# Candidate mutations in a nanobody against an FeS cluster biogenesis domain-containing protein

The surface covered by this binder is a strand-rich face flanked by helices and loops. An apolar patch lies near its middle, with charged residues of both signs around it. It belongs to an FeS cluster biogenesis domain-containing protein from Pseudomonadota, and the sequence used may be a single domain of that protein.

Target sequence: MFKITPEAAMQIKKNNTDNLPLRVAAKYEEDGSIHYGMGFDDRGLDEDITIKSEGIDIVIEASSIPILNDTTLDYAKLDGDDQSFIFINPKDPNYKAPTE

The binder is a nanobody of 126 residues, numbered sequentially along the chain.

Starting binder sequence: QVQLQESGGGLVQAGGSLTLSCAVSGLTFSRYSMGWFRQAPGKEREFVAAINWSGGSTYYTDSVKGRFTISRDNAKNTVFLQMNSLKPEDTAVYYCAAQDMVDDEFLKRRGLYFYWGQGTQVTVSS

Predicted structure:
């Protein structure tokens, strides 16, 4: 299922001033690439899946569940000085491991 | 350490113009799409405009099309909202927000923006 790392949880808590669940979504583009979205959900839908990972309540958009299965959300440096959120998804043709 | 700081709000007469700015620090600005949202008293925060990370695509809610223009300057890490022909109905706190996404379905959705500014008040008097 979908999960987050302790590093991602820490950054999410730091930015979650309104104590809202994290919403995540994903969509395939025509070229087969995956586009991801994340933000602080202000409204839940009945068909969405709610999970808890690293103490964070996470709402997974229903249409995104097949895409986000086995995906891990991390917060790390990938190719620069600034840390960023990274979706680690084995199904993503553009998957790139974090470098630390 | 990510910060989004709006400025340029204020009081303006109906028919007037304002330019809002949002200065962004603590992230690689050129990787992020930017949005403007607004919230009037007693109402939910609503989408106003968005611009993708390259500046190649812009999106607007119907009520502001033709009056508002979103733009970005990646050298200055700044996104702008030019607001012309202002109406009393435009009165709200305006927030800028950032997401690492391009798809137009996601750019209009406030629940898919992670980083938010504190907001700047725009008041349009009749």
């Amino acid at each position: 299922m979908f999960k987050i790392t302790p590093e991602a949880a820490m950054q999410i808590k730091k930015n979650n001033t309104d104590n809202l669940p994290l919403r995540v979504a994903a969509k395939y583009e025509e070229d087969g690439s995956i586009h991801y979205g994340m933000g602080f959900d202000d409204r839940g839908l009945d068909e969405d899946i709610t999970i808890k990972s690293e103490g964070i309540d996470i709402v997974i958009e229903a249409s995104s569940i097949p895409i986000l299965n086995d995906t891990t959300l991390d917060y790390a440096k990938l190719d620069g000085d600034d840390q960023s959120f990274i979706f680690i998804n084995p199904k993503d043709p553009n998957y790139k491991a974090p470098t630390e | 350490q990510v910060q989004l700081q709006e400025s340029g709000g204020g009081l303006v007469q109906a028919g007037g113009s304002l330019t809002l700015s949002c200065a962004v620090s603590g992230l690689t600005f050129s990787r992020y799409s930017m949005g403007w949202f607004r919230q009037a008293p007693g109402k939910e925060r609503e989408f106003v405009a968005a611009i993708n990370w390259s500046g190649g695509s812009t999106y607007y809610t119907d009520s502001v099309k033709g009056r508002f223009t979103i733009s970005r300057d990646n050298a200055k890490n700044t996104v702008f909202l030019q607001m012309n022909s202002l109406k009393p109905e435009d009165t709200a706190v305006y927030y800028c927000a950032a997401q690492d996404m391009v798809d137009d379905e996601f750019l209009k959705r406030r629940g898919l923006y992670f980083y938010w500014g504190q907001g700047t008040q725009v008041t349009v008097s009749s």

Most of the starting contacts came from the long CDR3. Binder F114 sat among target I12, N15, L22, M38, G39, F40 and F85, and binder L112 covered target R23, A25, G37 and M38. Around them, binder D103 paired with target K27, R109 with target E61, and R110 with target D42.

The structures are models, and whether a mutation helps or hurts binding is likewise a computed judgment, drawn from how a structure prediction model rated the interface; nothing here was measured. Each candidate was compared with the template, the best design so far, and replaced it only if predicted to bind better.

1. The first candidate carried M101→F and D103→L, both in CDR3. The pair was strongly disfavored by the calculation, and the template stayed as it was. In the template, binder M101 lay against target Y36 and G37, while binder D103 contacted target K27 and formed a salt bridge with it, despite the like charge of target E29 nearby. The candidate was not placed with confidence, so its new contacts cannot be read. Leucine's lack of a charge to pair with K27 may have contributed, but the two mutations were not separated.

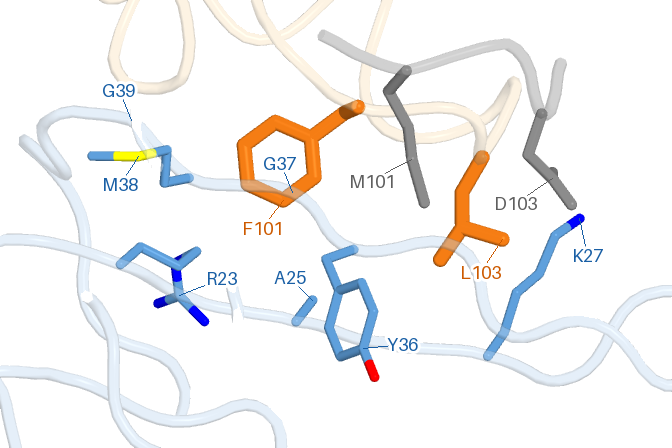
Close-up of M101→F and D103→L, with the old side chains in gray, the new ones in orange and target residues R23, A25, K27, Y36, G37, M38 and G39 in blue. Each close-up shows one of several predicted models, with close polar atoms joined by dashes; the description keeps to bonds found in a majority of the models.

2. The next candidate combined G111→S and Y115→W, again in CDR3. Predicted affinity increased, and both mutations were carried into the template. Residue 111 kept its backbone-to-backbone hydrogen bond with target G39. At 115, the tyrosine had touched only target F85, whereas the tryptophan also reached target Q11 and N15. The larger aromatic surface is a plausible source of the gain, although the contribution of S111 was not isolated.

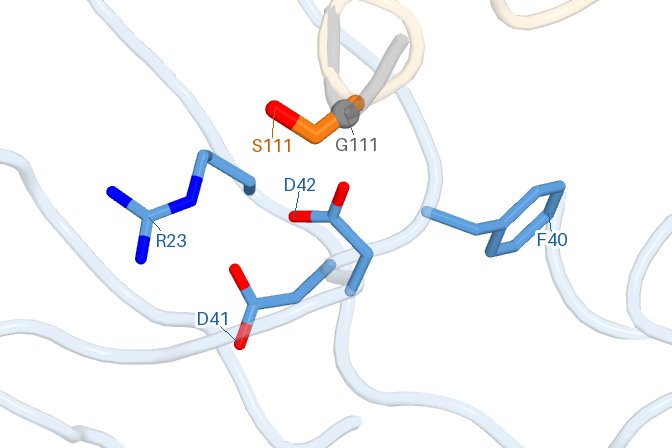
Close-up of G111→S with target residues R23, F40, D41 and D42.

3. G26→N in CDR1 was tried together with L112→V in CDR3. The result was a large predicted loss, and the template was kept. Binder G26 had only grazed target D82, but binder L112 covered target R23, A25, G37 and M38. The model gave no trustworthy placement for the candidate. Valine is smaller than leucine and may have covered this patch less well, though the asparagine could also have played a part.

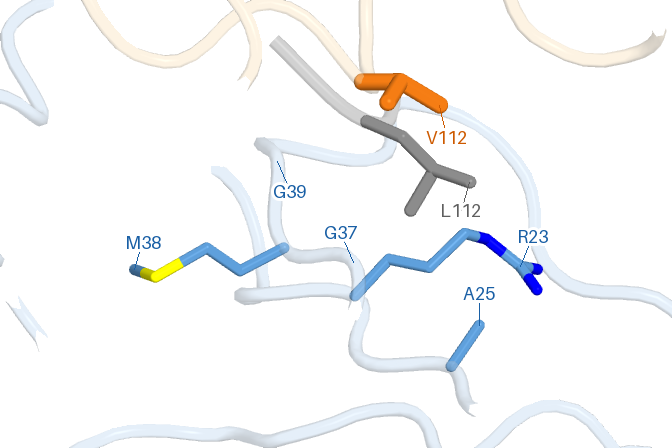
Close-up of L112→V with target residues R23, A25, G37, M38 and G39.

4. This candidate paired S111→G with L112→A. It was predicted to weaken binding severely, so neither mutation was kept. Binder S111 had held the backbone hydrogen bond with target G39, and L112 its place over R23, A25, G37 and M38. Neither set of contacts could be assessed in the candidate, whose pose was uncertain. Glycine had already been present at 111 in the starting design, so suspicion leans toward alanine, which offers much less apolar surface than leucine.

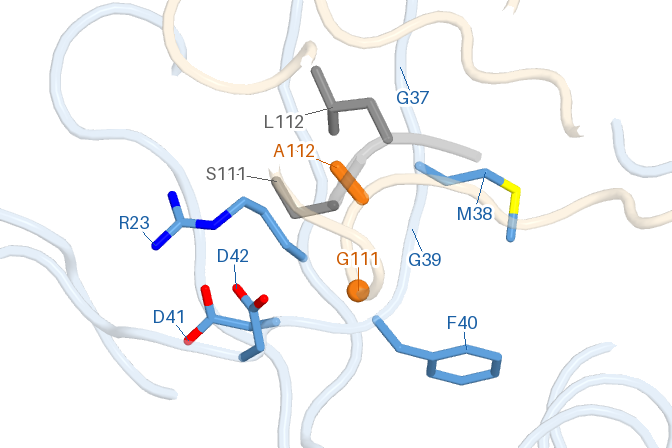
Close-up of S111→G and L112→A with target residues R23, G37, M38, G39, F40, D41 and D42.

5. Here L27→N in CDR1 was joined by V102→S in CDR3. The calculation favored the pair, which became part of the template. Binder L27 had merely brushed target D82; N27 lay against target D81, and its side chain hydrogen-bonded to the backbone of D82. At 102, the backbone hydrogen bond to target H35 disappeared, leaving only a slight contact. Elsewhere, binder F114 lost its contact with target G39, and binder R110 came near the like-charged target R43. A polar side chain probably suits the D81–D82 edge better than leucine does, but the test did not separate the two mutations.

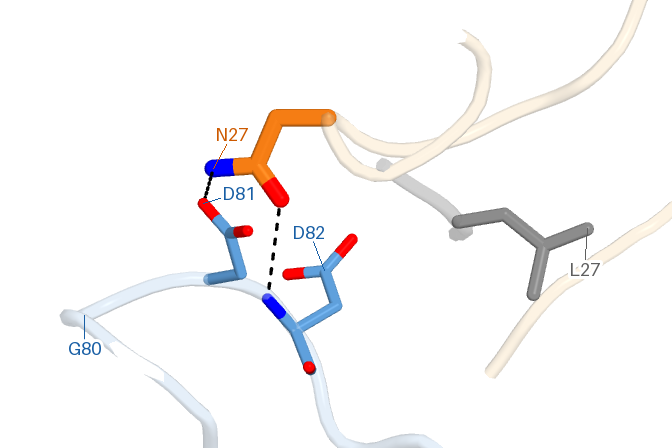
Close-up of L27→N with target residues G80, D81 and D82, the old binder laid onto the new pose.

6. N27→L and M101→F were introduced together. Predicted affinity decreased sharply, and the template was unchanged. The first mutation removed the side chain that contacted target D81 and bonded to the backbone of D82; the second replaced a methionine lying against target Y36. No reliable interface emerged for the candidate. Leucine had been present at 27 in earlier templates, which puts some suspicion on F101, a bulkier and more rigid side chain, without proving it responsible.

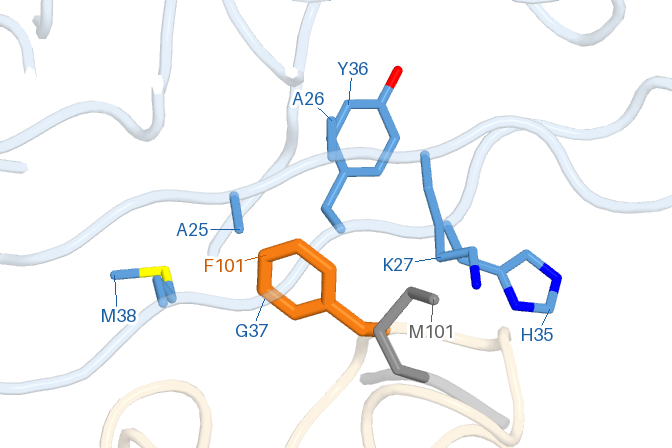
Close-up of M101→F with target residues A25, A26, K27, H35, Y36, G37 and M38, the variant laid onto the earlier design's pose.

7. Two CDR3 phenylalanines were changed in this candidate, F106→V and F114→I. The calculation disfavored it by a wide margin, and both phenylalanines stayed in the template. Binder F106 covered target A25, A26, K27, Y36 and G37. Binder F114 lay among target I12, N15, L22, M38, F40 and F85, with a backbone-to-backbone hydrogen bond to M38. The candidate's binding mode was left unresolved. Both replacements are apolar but smaller and not aromatic, so lost ring contact is a reasonable explanation, with the share of each unknown.

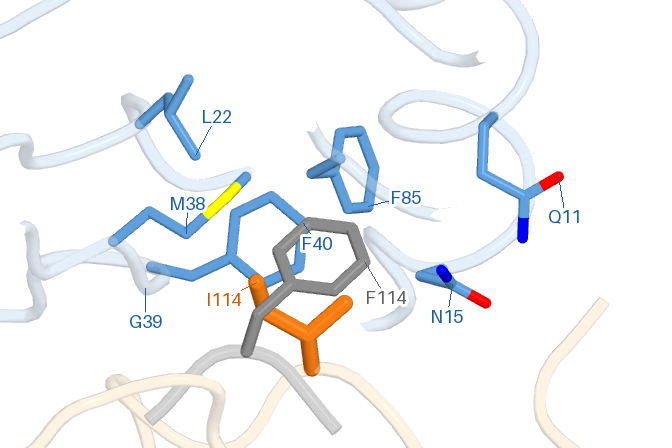
Close-up of F114→I with target residues Q11, N15, L22, M38, G39, F40 and F85.

8. F106→T was combined with R110→Y. This brought another large predicted loss, and the template carried on without them. Binder F106 contributed the broad contact with A25, A26, K27, Y36 and G37 of the target, while binder R110 formed a salt bridge with target D42, although target R43 lay close by with the same charge. The new arrangement could not be modelled confidently. Threonine is smaller and more polar than phenylalanine, and neutral tyrosine cannot replace the salt bridge; either change could have hurt.

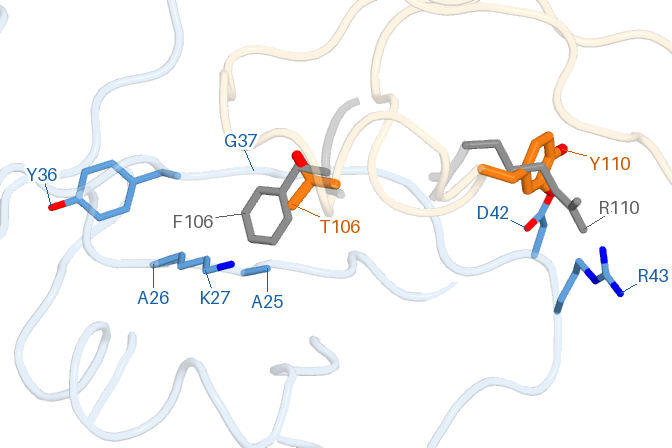
Close-up of F106→T and R110→Y with target residues A25, A26, K27, Y36, G37, D42 and R43.

9. Y32→F in CDR1 and Y113→H in CDR3 made up the next candidate. It was predicted to bind far more weakly, and the template was retained. Binder Y32 only skimmed target S84, and binder Y113 met target M38 through a backbone-to-backbone hydrogen bond. Neither contact clearly explains so large an effect, since the listed role of Y113 did not involve its side chain, and the candidate's own pose was too uncertain to help.

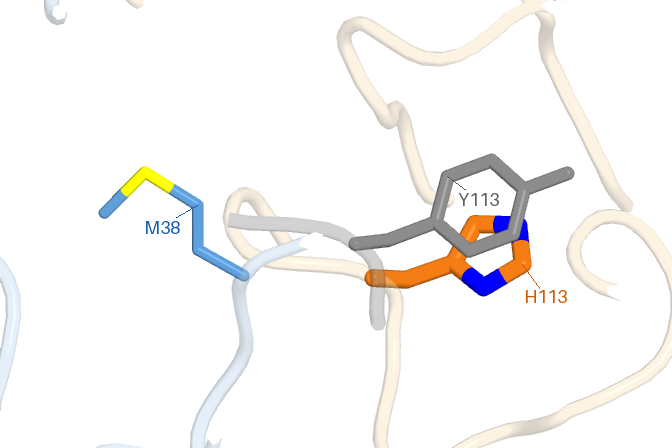
Close-up of Y113→H with target residue M38.

10. N27→W was paired with R109→Y. Predicted affinity fell heavily, so the template did not change. Binder N27 had contacted target D81 and bonded to the backbone of D82, while binder R109 formed a salt bridge with target E61, even with target R23 nearby. The model did not settle on a dependable pose for the candidate. Tyrosine's lack of a positive charge to pair with E61 is one likely cause; the bulky, mostly apolar tryptophan at 27 is another possibility.

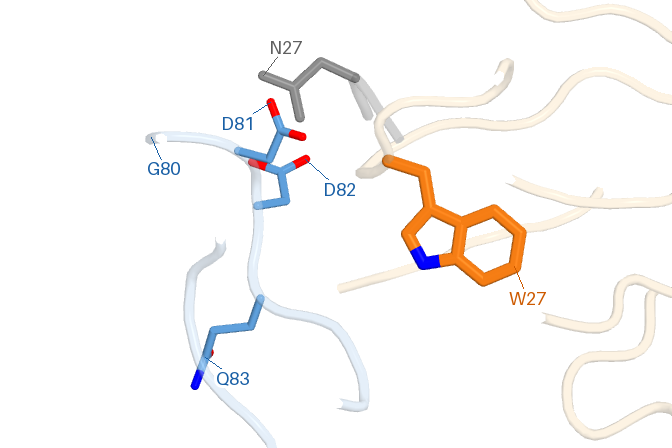
Close-up of N27→W with target residues G80, D81, D82 and Q83, the variant laid onto the earlier design's pose.

11. The candidate with T28→H in CDR1 and L112→Y in CDR3 was predicted to weaken binding, and the template stayed in place. This time the interface could be read. Position 28 still lay against target D81, and Y112 still covered target R23, A25 and G37 while adding a hydrogen bond to target E61. However, residue 112 lost its backbone-to-backbone hydrogen bond with target M38. Binder F106 also lost contact with target A26, and W115 with Q11, while M101 regained G37 and R110 moved away from R43. The larger tyrosine may have disturbed its neighbors, and its extra hydrogen bond did not compensate in the prediction.

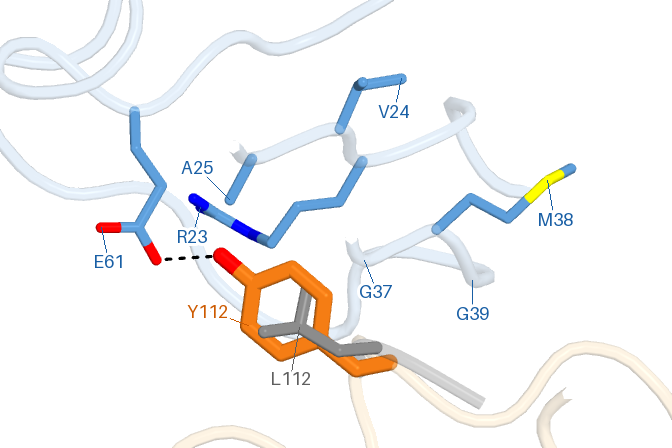
Close-up of L112→Y with target residues R23, V24, A25, G37, M38, G39 and E61.

12. T28→A and L112→K were tested together. The calculation counted strongly against them, and neither entered the template. Binder T28 had touched target D81, and L112 had combined its contact with R23, A25 and G37 with the backbone hydrogen bond to M38. The candidate lacked a credible pose. Lysine puts a positive charge where leucine had been, close to the positive target R23, which would be expected to be unfavorable; the effect of A28 remains unknown.

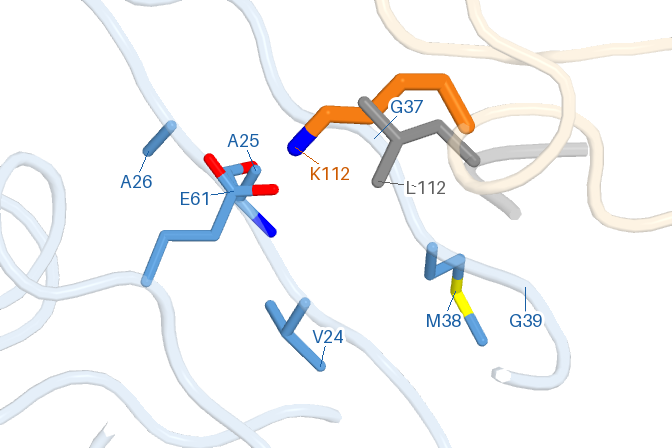
Close-up of L112→K with target residues V24, A25, A26, G37, M38, G39 and E61, the variant laid onto the earlier design's pose.

13. M101→L and S111→N came next, both in CDR3. They were predicted to strengthen binding and joined the template. Binder L101 made only light contact with target Y36 and G37. N111 kept the backbone hydrogen bond with target G39, lay against D41 and formed new hydrogen bonds to D41 and D42. In addition, the side chain of binder R31 bonded to the backbone of target L78, and binder S102 settled against target H35, while F106 lost contact with G37. The polar reach of asparagine toward the two aspartates is the likeliest reason for the gain, though L101 was never tested alone.

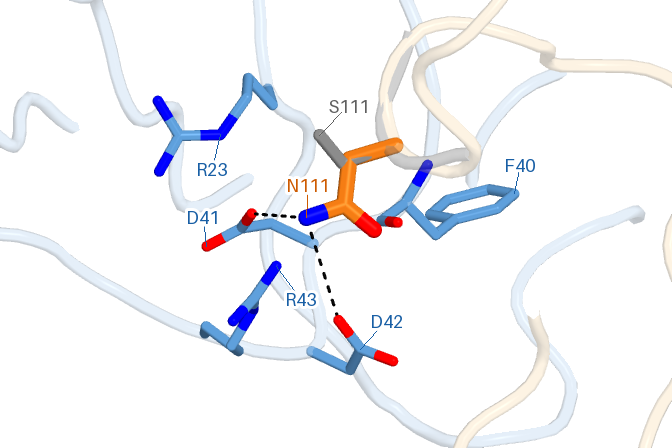
Close-up of S111→N with target residues R23, F40, D41, D42 and R43.

14. S102→I was introduced along with R109→W. A severe predicted loss followed, and the template was left alone. Binder S102 both contacted and hydrogen-bonded to target H35, and binder R109 held the salt bridge with target E61. The candidate could not be docked with any certainty. Neither new side chain can reproduce the polar or charged role of the old one, which fits the outcome without dividing the blame.

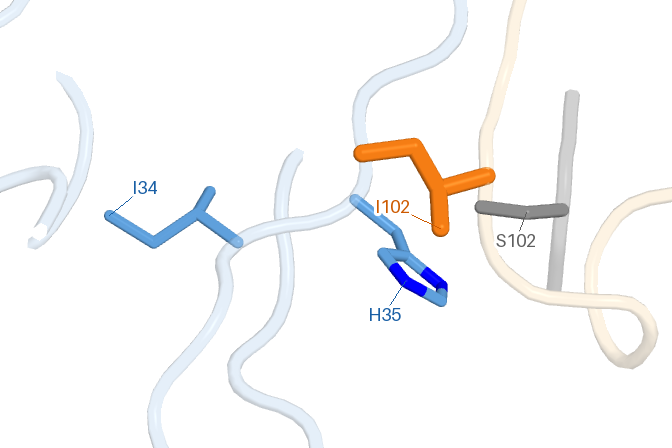
Close-up of S102→I with target residues I34 and H35, the variant laid onto the earlier design's pose.

15. In this candidate, R31→Y in CDR1 accompanied N111→K in CDR3. It was heavily disfavored by the calculation, and the template kept R31 and N111. The arginine had bonded to the backbone of target L78, and the asparagine to target G39, D41 and D42. The modelled complex was too uncertain to show what replaced these contacts. Lysine might have been expected to suit the two aspartates, so simple charge attraction does not explain the result.

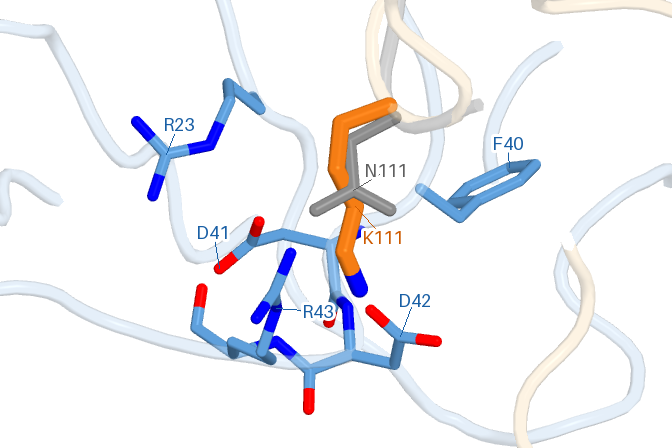
Close-up of N111→K with target residues R23, F40, D41, D42 and R43, the variant laid onto the earlier design's pose.

16. R31→K and L112→I were combined in the next candidate. Predicted affinity dropped markedly, and the template remained. The pose was readable: K31 had no lasting contact with the target, so the bond to the L78 backbone was gone. I112 still covered R23, A25, G37 and M38, but without the backbone hydrogen bond to M38. Binder N27 also lost its backbone hydrogen bond to target D82, and S102 its hydrogen bond to H35. New contacts from binder D100, L101 and F106 did not offset this in the calculation. The lost polar contacts may account for the drop, but they cannot be assigned to one mutation.

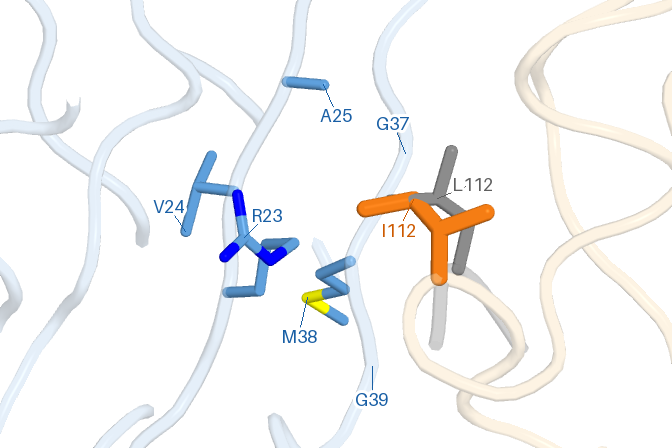
Close-up of L112→I with target residues R23, V24, A25, G37, M38 and G39.

17. S102→N was tried with R109→P. The prediction was a large loss, and the template was not replaced. As before, S102 had served target H35 and R109 had paired with target E61. No firm placement was obtained for the candidate. Proline cannot supply the positive charge that E61 had faced, a likely contributor. Asparagine is polar like serine, so polarity alone would not explain a fault at 102.

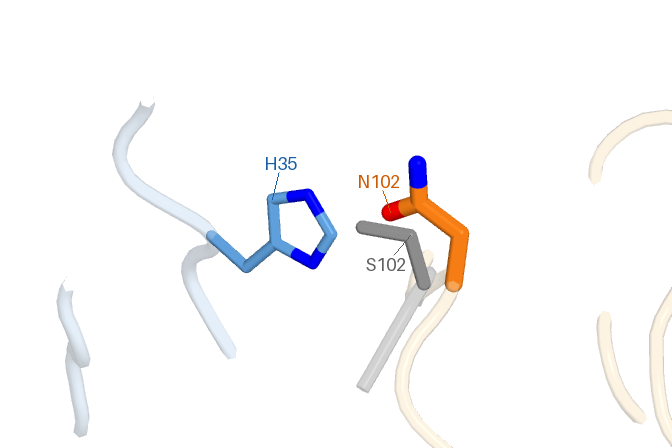
Close-up of S102→N with target residue H35.

The best design overall was therefore the template formed by M101→L and S111→N. Relative to the starting binder it carries L27→N, M101→L, V102→S, G111→N and Y115→W, and its predicted gain over that binder is large.

Final binder sequence: QVQLQESGGGLVQAGGSLTLSCAVSGNTFSRYSMGWFRQAPGKEREFVAAINWSGGSTYYTDSVKGRFTISRDNAKNTVFLQMNSLKPEDTAVYYCAAQDLSDDEFLKRRNLYFWWGQGTQVTVSS

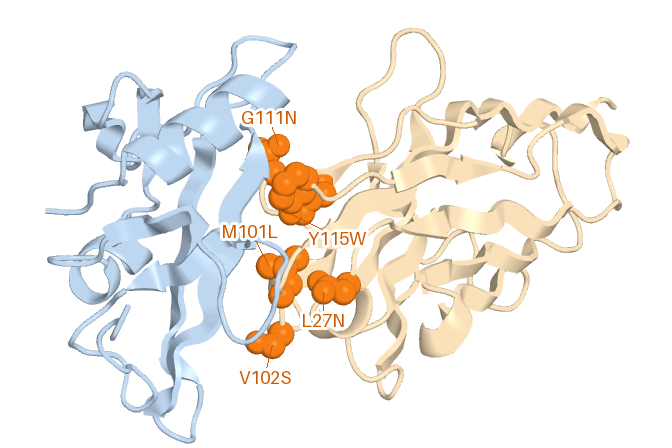
The whole final complex, with the target in pale blue, the binder in pale orange and the side chains that differ from the start shown as orange spheres.

What this target wants, according to the predictions, is an apolar and aromatic CDR3 core framed by well-matched polar contacts. Binder F114 and W115 serve the patch around target I12, N15, L22, M38, F40 and F85, and F106 covers A25, A26, K27 and Y36. The predictions favor large aromatic side chains at these positions; smaller replacements at 106 and 114 appeared only in losing pairs. Leucine is favored at 112, where valine, alanine, tyrosine, lysine and isoleucine all accompanied losses, with tyrosine the mildest case. Each had a partner mutation, so the pattern is suggestive rather than proven.

Around that core, the predictions favor a negative charge at 103 for target K27 and positive charges at 109 and 110 for target E61 and D42. Tyrosine, tryptophan and proline at 109 all coincided with large losses. Small or medium polar side chains look best at 27, 102 and 111, facing D81–D82, H35 and D41–D42, but polarity is not sufficient: asparagine at 102 and lysine at 111 were both in failed pairs. Arginine is the safer choice at 31, since lysine and tyrosine each accompanied a loss. Phenylalanine at 101 is best avoided, having appeared in two strongly disfavored candidates. Positions 28, 32 and 113 remain open questions, because their mutations were never tested apart from others.